Interviewer: The target is a GNAT family N-acetyltransferase from Cyanophyceae: MEETIRIRAINRQDWDRVLKGFEAQNMQQVLEVVRSDGQKAGTICESQDGKCYVNGHPETDYASLQAAATALMKGEAES

The starting nanobody, numbered sequentially, is: EVQLQESGGGLVQAGGSLRLSCAASGSSIRGLSGGWYRQAPGKQREVVAVILGDGITFYVDSVKGRFTISRDNAKNTVYLQMNSLKPEDTAVYYCNVENLGPPRWREWGKGTLVTVSS

Backbone model:
Amino acid sequence: MEETIRIRAINRQDWDRVLKGFEAQNMQQVLEVVRSDGQKAGTICESQDGKCYVNGHPETDYASLQAAATALMKGEAES
Amino acid sequence: EVQLQESGGGLVQAGGSLRLSCAASGSSIRGLSGGWYRQAPGKQREVVAVILGDGITFYVDSVKGRFTISRDNAKNTVYLQMNSLKPEDTAVYYCNVENLGPPRWREWGKGTLVTVSS
Repeated sequence: MEETIRIRAINRQDWDRVLKGFEAQNMQQVLEVVRSDGQKAGTICESQDGKCYVNGHPETDYASLQAAATALMKGEAES
Repeated sequence: EVQLQESGGGLVQAGGSLRLSCAASGSSIRGLSGGWYRQAPGKQREVVAVILGDGITFYVDSVKGRFTISRDNAKNTVYLQMNSLKPEDTAVYYCNVENLGPPRWREWGKGTLVTVSS
């Protein structure tokens, strides 16, 4: 069974409200990850230097969106 | 050393379809993550679709229901089926493949141009 997940960019004006553990000025993109049933799986944040994070977890960086998404879907981090 | 070759780009009318292929050589892509990204002139490269090692797929909201990413392990190829194309889909499309390790590596294709005319 194939699960399809949507990625939605969060507008910059909402970043201060959404980000947990990050400064909006240090981010270049904030992406909401939404399951097919509409439930939020989490948020992935990309910093200006190109590293990715799961929102709420600044202690762990990922080299790519795909690495952060993998960690998010494994349940290793959620926010 | 893994090398990626994209194909399937071209000029197509709005409402049309294209299938992009990203053939890998040098290593198996079984269980690896694949992605398609696009870059329109003057814009940043953006994610279009991702397929994770376990087969979960992600799509940017603007292509939902129109594009499908898949991986064919026997052909060592990642695909992007693009249906109901719109002029705003015009971009250079790049594929990548990523092994999260060990050994960790990521490779990009050189890109294939998709032009959608109205």

Designer: All structures and effects on binding here are computed estimates, untested by experiment.

Interviewer: How would you categorise L52V+Y59E: predicted to enhance affinity, reduce it or leave it unchanged?

Designer: Strongly affinity-reducing, as predicted. In the starting binder's CDR2, L52 rests against the target's helical A69, while Y59 touches target T4 and forms backbone hydrogen bonds with strand residues I5 and I7. The mutant has no reliable docked structure, so lost nonpolar contact is only a possible cause. The starting design remains the incumbent.

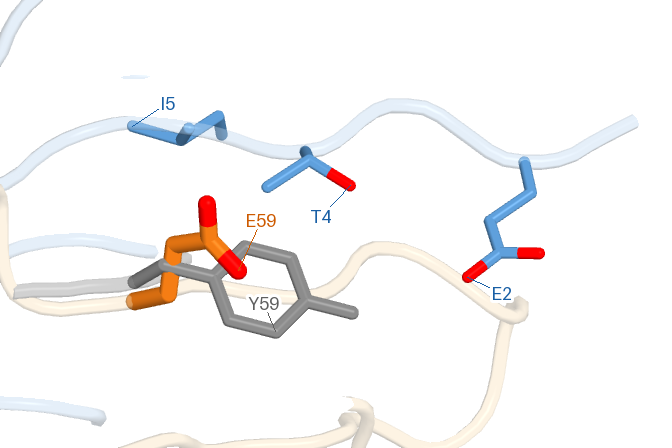
Y59E beside target E2, T4 and I5, with the old side chain gray, the new one orange and target residues blue. These views use one predicted model apiece and draw its polar contacts as dashes; only those that persist from model to model count as bonds in the text.

Interviewer: Is predicted binding diminished in the L52N+F58V mutant?

Designer: Yes, greatly. The binder's F58 fills a hydrophobic patch made of target I5, I7, V33, A69 and M73. Shrinking it while making position 52 polar may leave that surface poorly covered, though no dependable complex emerges to show this.

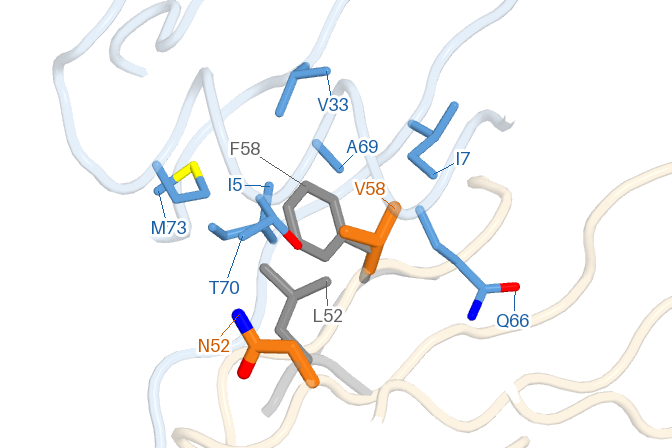
L52N+F58V overlaid on the earlier complex, near target I5, I7, V33, A69 and M73.

Interviewer: I'm curious whether T57K+R104Y holds the target more firmly than the incumbent in the models.

Designer: Yes, more firmly in the models, so both swaps carry forward. K57 keeps threonine's backbone bonds to target E3 and I5, and trades a further hydrogen bond to E3 for a salt bridge with target E2. In CDR3, R104 has no lasting contact, whereas Y104 lies against target A63. Either the charge pairing or the added surface could be responsible.

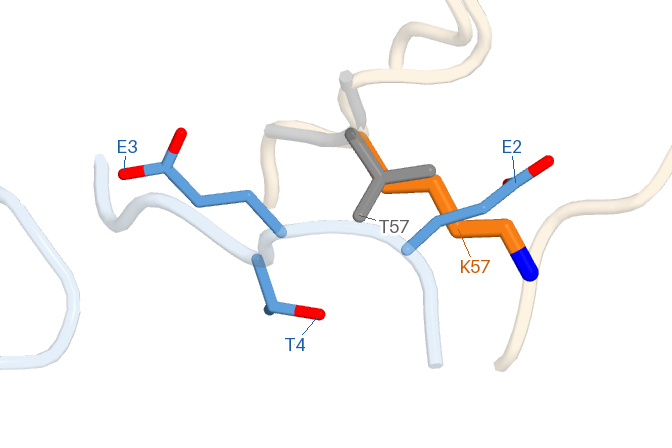
T57K beside target E2, E3 and T4.

Interviewer: Which category does the prediction give G34R+N96V?

Designer: Affinity-reducing, by a large predicted margin. The binder's G34, in CDR1, only grazes target Q66, while N96, in CDR3, hydrogen-bonds to it. Valine's side chain cannot make that bond, and arginine adds bulk nearby. With no trustworthy complex, I can't separate their effects.

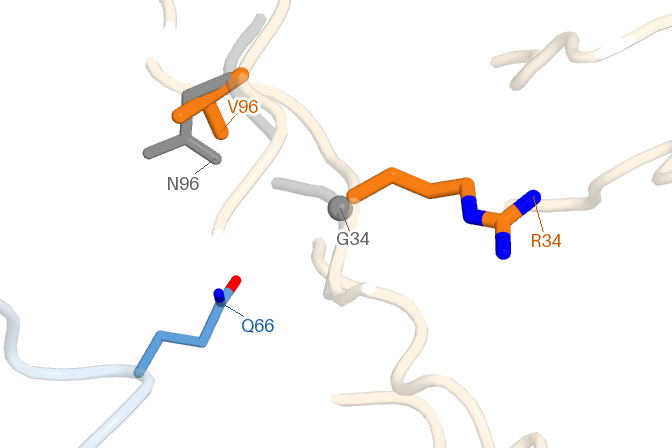
G34R+N96V around target Q66.

Interviewer: Does F58L+P103D diminish computed binding?

Designer: No, computed binding is enhanced, and this becomes the incumbent. L58 keeps target I5 and I7 but gives up phenylalanine's reach to V33, A69 and M73. Position 103 in CDR3 makes no steady contact as proline or aspartate. The contacts don't explain the gain.

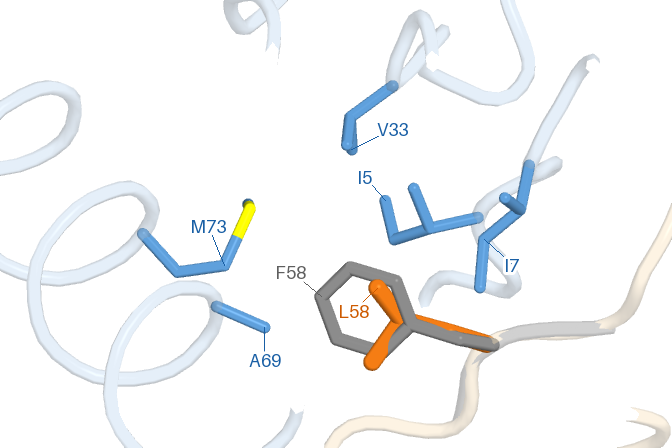
F58L among target I5, I7, V33, A69 and M73.

Interviewer: Would V50D+L58E be expected to grip more firmly than that?

Designer: No, the expected grip is far weaker, and no credible docking results. The binder's V50 sits against target Q66, and L58 against target I5 and I7. Burying carboxylates there probably costs them their water without offering a compensating positive charge.

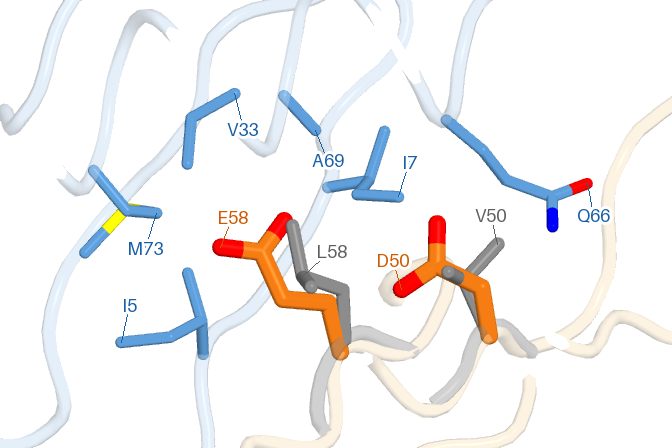
V50D+L58E overlaid on the earlier complex, near target I5, I7 and Q66.

Interviewer: How do you classify the predicted effect of L52H+Y59V?

Designer: Affinity-reducing in the prediction. H52 exchanges leucine's nonpolar contacts with target A69 and M73 for contact and a hydrogen bond with T70. V59 preserves the backbone bonds to target I5 and I7 and touches T4. The strand pairing survives, so the loss may lie along the helix, where the binder's L100 also leaves target Q66.

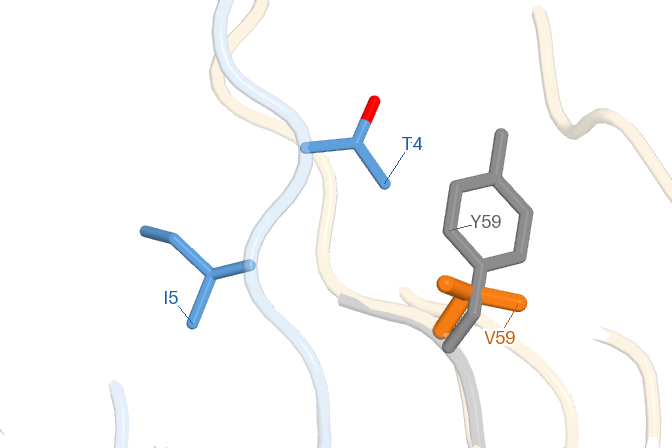
Y59V beside target T4 and I5.

Interviewer: Is modelled binding diminished with G34Y+N96L?

Designer: Yes, modelled binding falls. Y34 only skims target Q66, as glycine does, and L96 loses asparagine's hydrogen bond to it. The binder's S33 and G35 gain backbone-mediated bonds to Q66, and K57 pairs with target E2, but these apparently don't compensate.

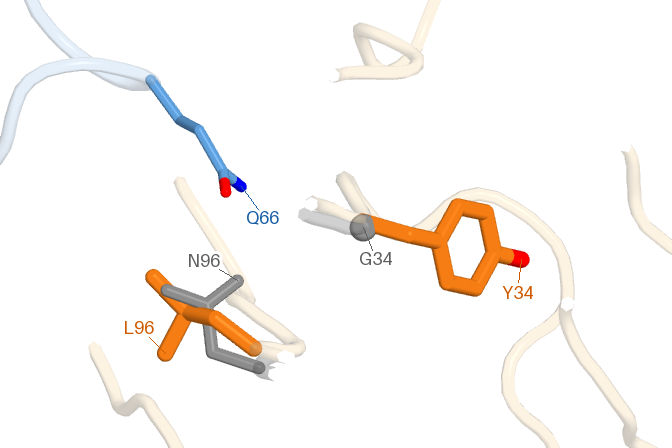
G34Y+N96L around target Q66.

Interviewer: I'd like your view on whether G34R+K57Y is predicted to bind more firmly than the incumbent.

Designer: Yes, it is predicted to be firmer, and both swaps stay. In the incumbent, K57 merely brushes target I5. Y57 lays its ring against target E2 and makes backbone bonds with E3 and I5, while the binder's G55 also pairs with E3. R34 makes no steady contact, though binder Y37 and L52 now press on target Q66. Better strand pairing is a plausible cause, but neither swap is isolated. Evidently R34 can be accommodated when N96 is present.

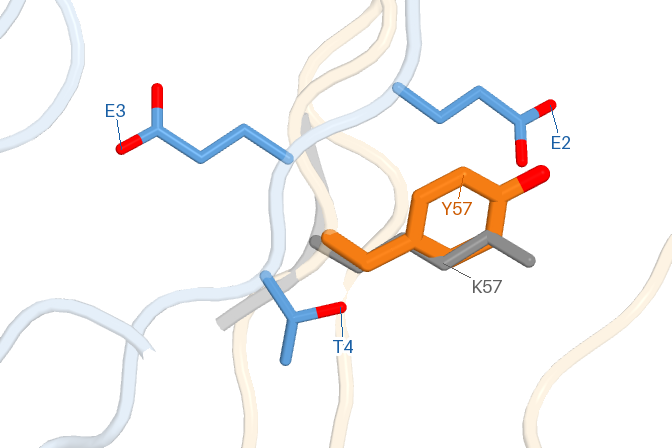
K57Y beside target E2, E3 and T4.

Interviewer: Where does I56T+L100V fall: enhancing, reducing or neutral for predicted affinity?

Designer: Roughly neutral in the prediction, so the incumbent stays. T56 keeps target I5 and exchanges M73 for E3. V100 keeps target A67 and exchanges Q66 for T70. Both smaller side chains find other neighbours, which may explain the tolerance.

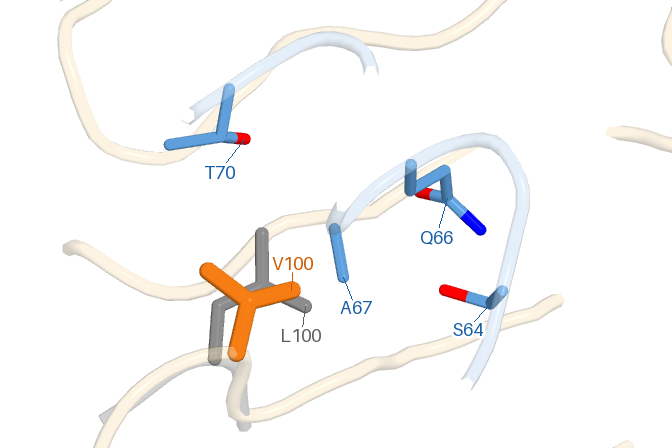
L100V near target S64, Q66, A67 and T70.

Interviewer: Does the S33V+L52F mutant show diminished binding in the models?

Designer: Yes, modelled binding drops sharply. V33 makes fuller contact with target Q66 than serine does, but F52 only skims Q66, A69 and T70, where leucine sits snugly against Q66. Binder I56 loses target M73, and L100 loses Q66. The ring may fit poorly against the helix.

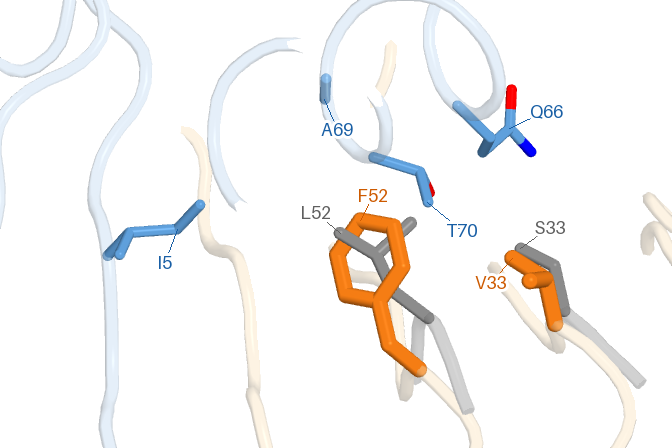
S33V+L52F near target Q66, A69 and T70.

Interviewer: And is S33T+L52V expected to hold more firmly than the incumbent?

Designer: No, it is expected to hold much less firmly. T33 meets target Q66, V52 shifts from Q66 to T70, and binder L100 again loses Q66. Leucine's shape may matter at 52, but this mutant and the previous one also share a branched residue at 33, which could be the trouble.

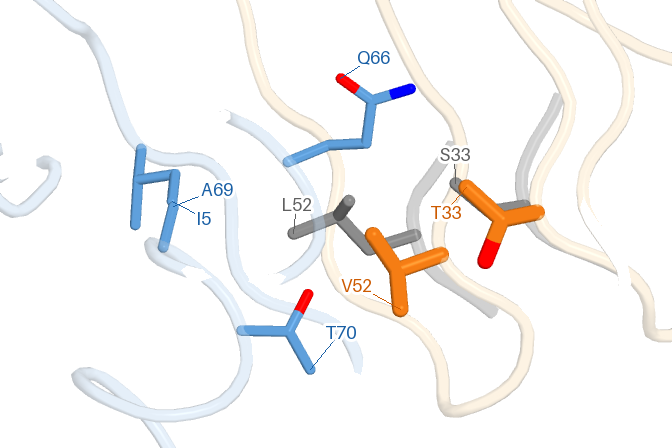
S33T+L52V near target Q66, A69 and T70.

Interviewer: What is the predicted category for L100I+Y104W?

Designer: About affinity-neutral by prediction, and it isn't adopted. I100 retains target Q66 and A67 and adds T70, while W104 covers target A63 as tyrosine does. The binder's E98 loses its hydrogen bond to Q66 and S33 gains one. These similar side chains seem to do similar jobs.

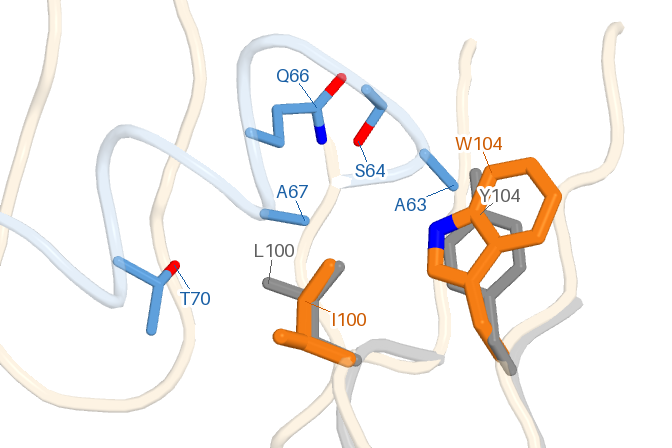
L100I+Y104W near target A63, Q66, A67 and T70.

Interviewer: Is computed binding diminished by Y57K+L58F?

Designer: Yes, computed binding is far weaker. F58 regains target V33, A69 and M73. K57 keeps the backbone bonds but loses target E2, binder G55 unpairs from E3, and binder Y37 and L52 lose their close fit against Q66. Both residues belong to earlier incumbents, so their value seems relative to the alternatives and their surroundings. Broader contact at 58 is no guarantee of improvement.

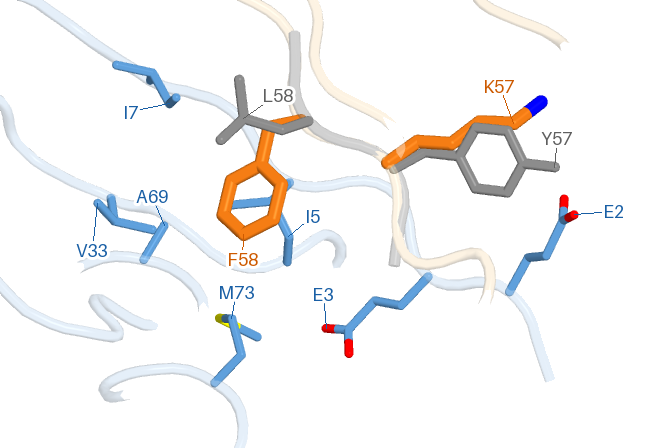
Y57K+L58F near target E2, I5, I7, V33, A69 and M73.

Interviewer: I wonder whether Y57D+R106G gives a firmer predicted hold.

Designer: No, the predicted hold is much looser, with no convincing bound arrangement. Aspartate replaces the ring beside target E2 and E3, where like charges could repel. In CDR3, R106 only brushes target A63 and S64, but glycine might loosen the loop.

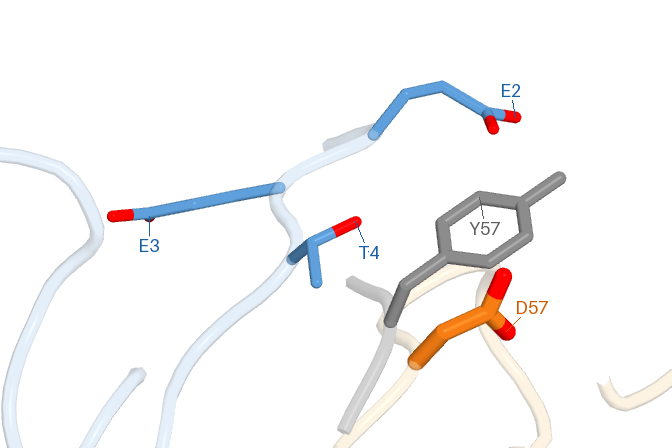
Y57D beside target E2, E3 and T4.

Interviewer: How would you categorise S33A+Y104F on predicted affinity?

Designer: Essentially neutral as predicted, leaving the incumbent in place. A33 grazes target Q66 just as serine does. F104 keeps target A63 and adds S64. Neither lost hydroxyl appears essential.

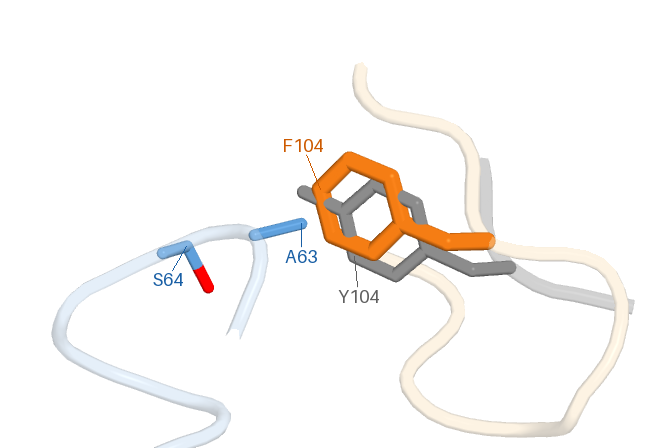
Y104F beside target A63 and S64.

Interviewer: Does N96R+R106I diminish expected binding?

Designer: Yes, expected binding is diminished. R96 still hydrogen-bonds to target Q66, but binder E98 and L100 lose their contacts with it. I106 gives up arginine's light touch on target A63 and S64. The long side chain at 96 may displace its neighbours, so keeping the bond may not suffice.

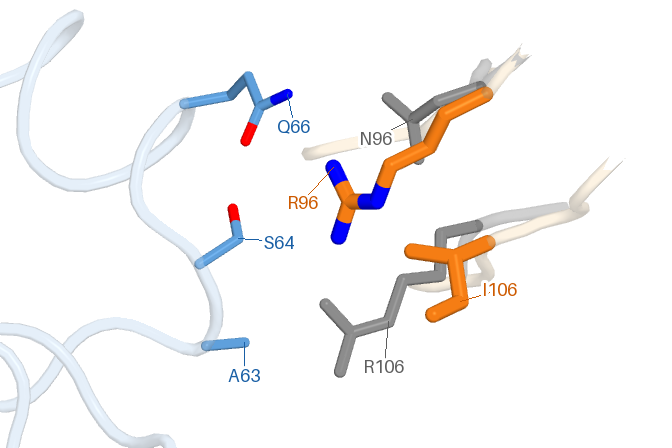
N96R+R106I near target A63, S64 and Q66.

Interviewer: Do the models have I56H+Y57H binding more firmly than the incumbent?

Designer: No, less firmly in the models. H56 keeps target M73 but exchanges I5 for E3. H57 retains the backbone bonds yet loses target E2. Binder G55 unpairs from E3, and Y37 loses its close fit against Q66. These more polar rings may cover the strand less well.

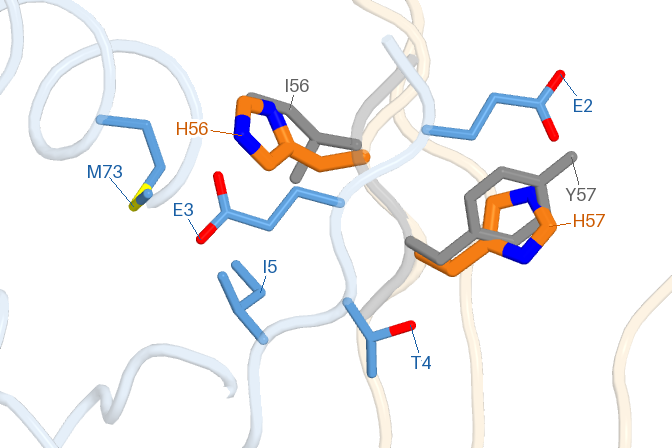
I56H+Y57H near target E2, E3, T4, I5 and M73.

Interviewer: Which design comes out best overall?

Designer: The one carrying G34R+T57Y+F58L+P103D+R104Y. It is predicted to bind far better than the start, with a confidently modelled interface.

Its sequence is: EVQLQESGGGLVQAGGSLRLSCAASGSSIRGLSRGWYRQAPGKQREVVAVILGDGIYLYVDSVKGRFTISRDNAKNTVYLQMNSLKPEDTAVYYCNVENLGPDYWREWGKGTLVTVSS

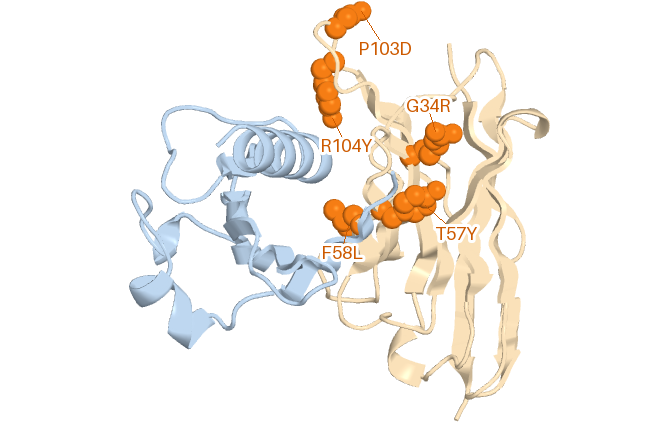
The final complex, with the target pale blue, the binder pale orange and side chains that differ from the start as orange spheres.

Interviewer: What does this target want from a binder?

Designer: The predictions favor pairing with its strand while enclosing Q66 on its helix. Binder G55, Y57, Y59 and D61 make backbone bonds along target E3, I5 and I7. The favored side chains are tyrosine at 57 against target E2, leucine at 58 against I5 and I7, and aspartate at 61 forming salt bridges with R6 and R8.

Around target Q66, the predictions favor hydrogen bonds from binder Y37, N96 and E98, with nonpolar support from V50 and L52. There is latitude at binder position 100, where leucine, isoleucine and valine all serve, and at 104, where tyrosine, phenylalanine and tryptophan all cover target A63. R34 and D103 are retained without a clear direct role.

The predictions argue against acidic residues at binder positions 50 and 57 to 59, branched ones at 33, and replacing L52 or N96. Because every swap comes with a partner, these cautions are inferences from pairs.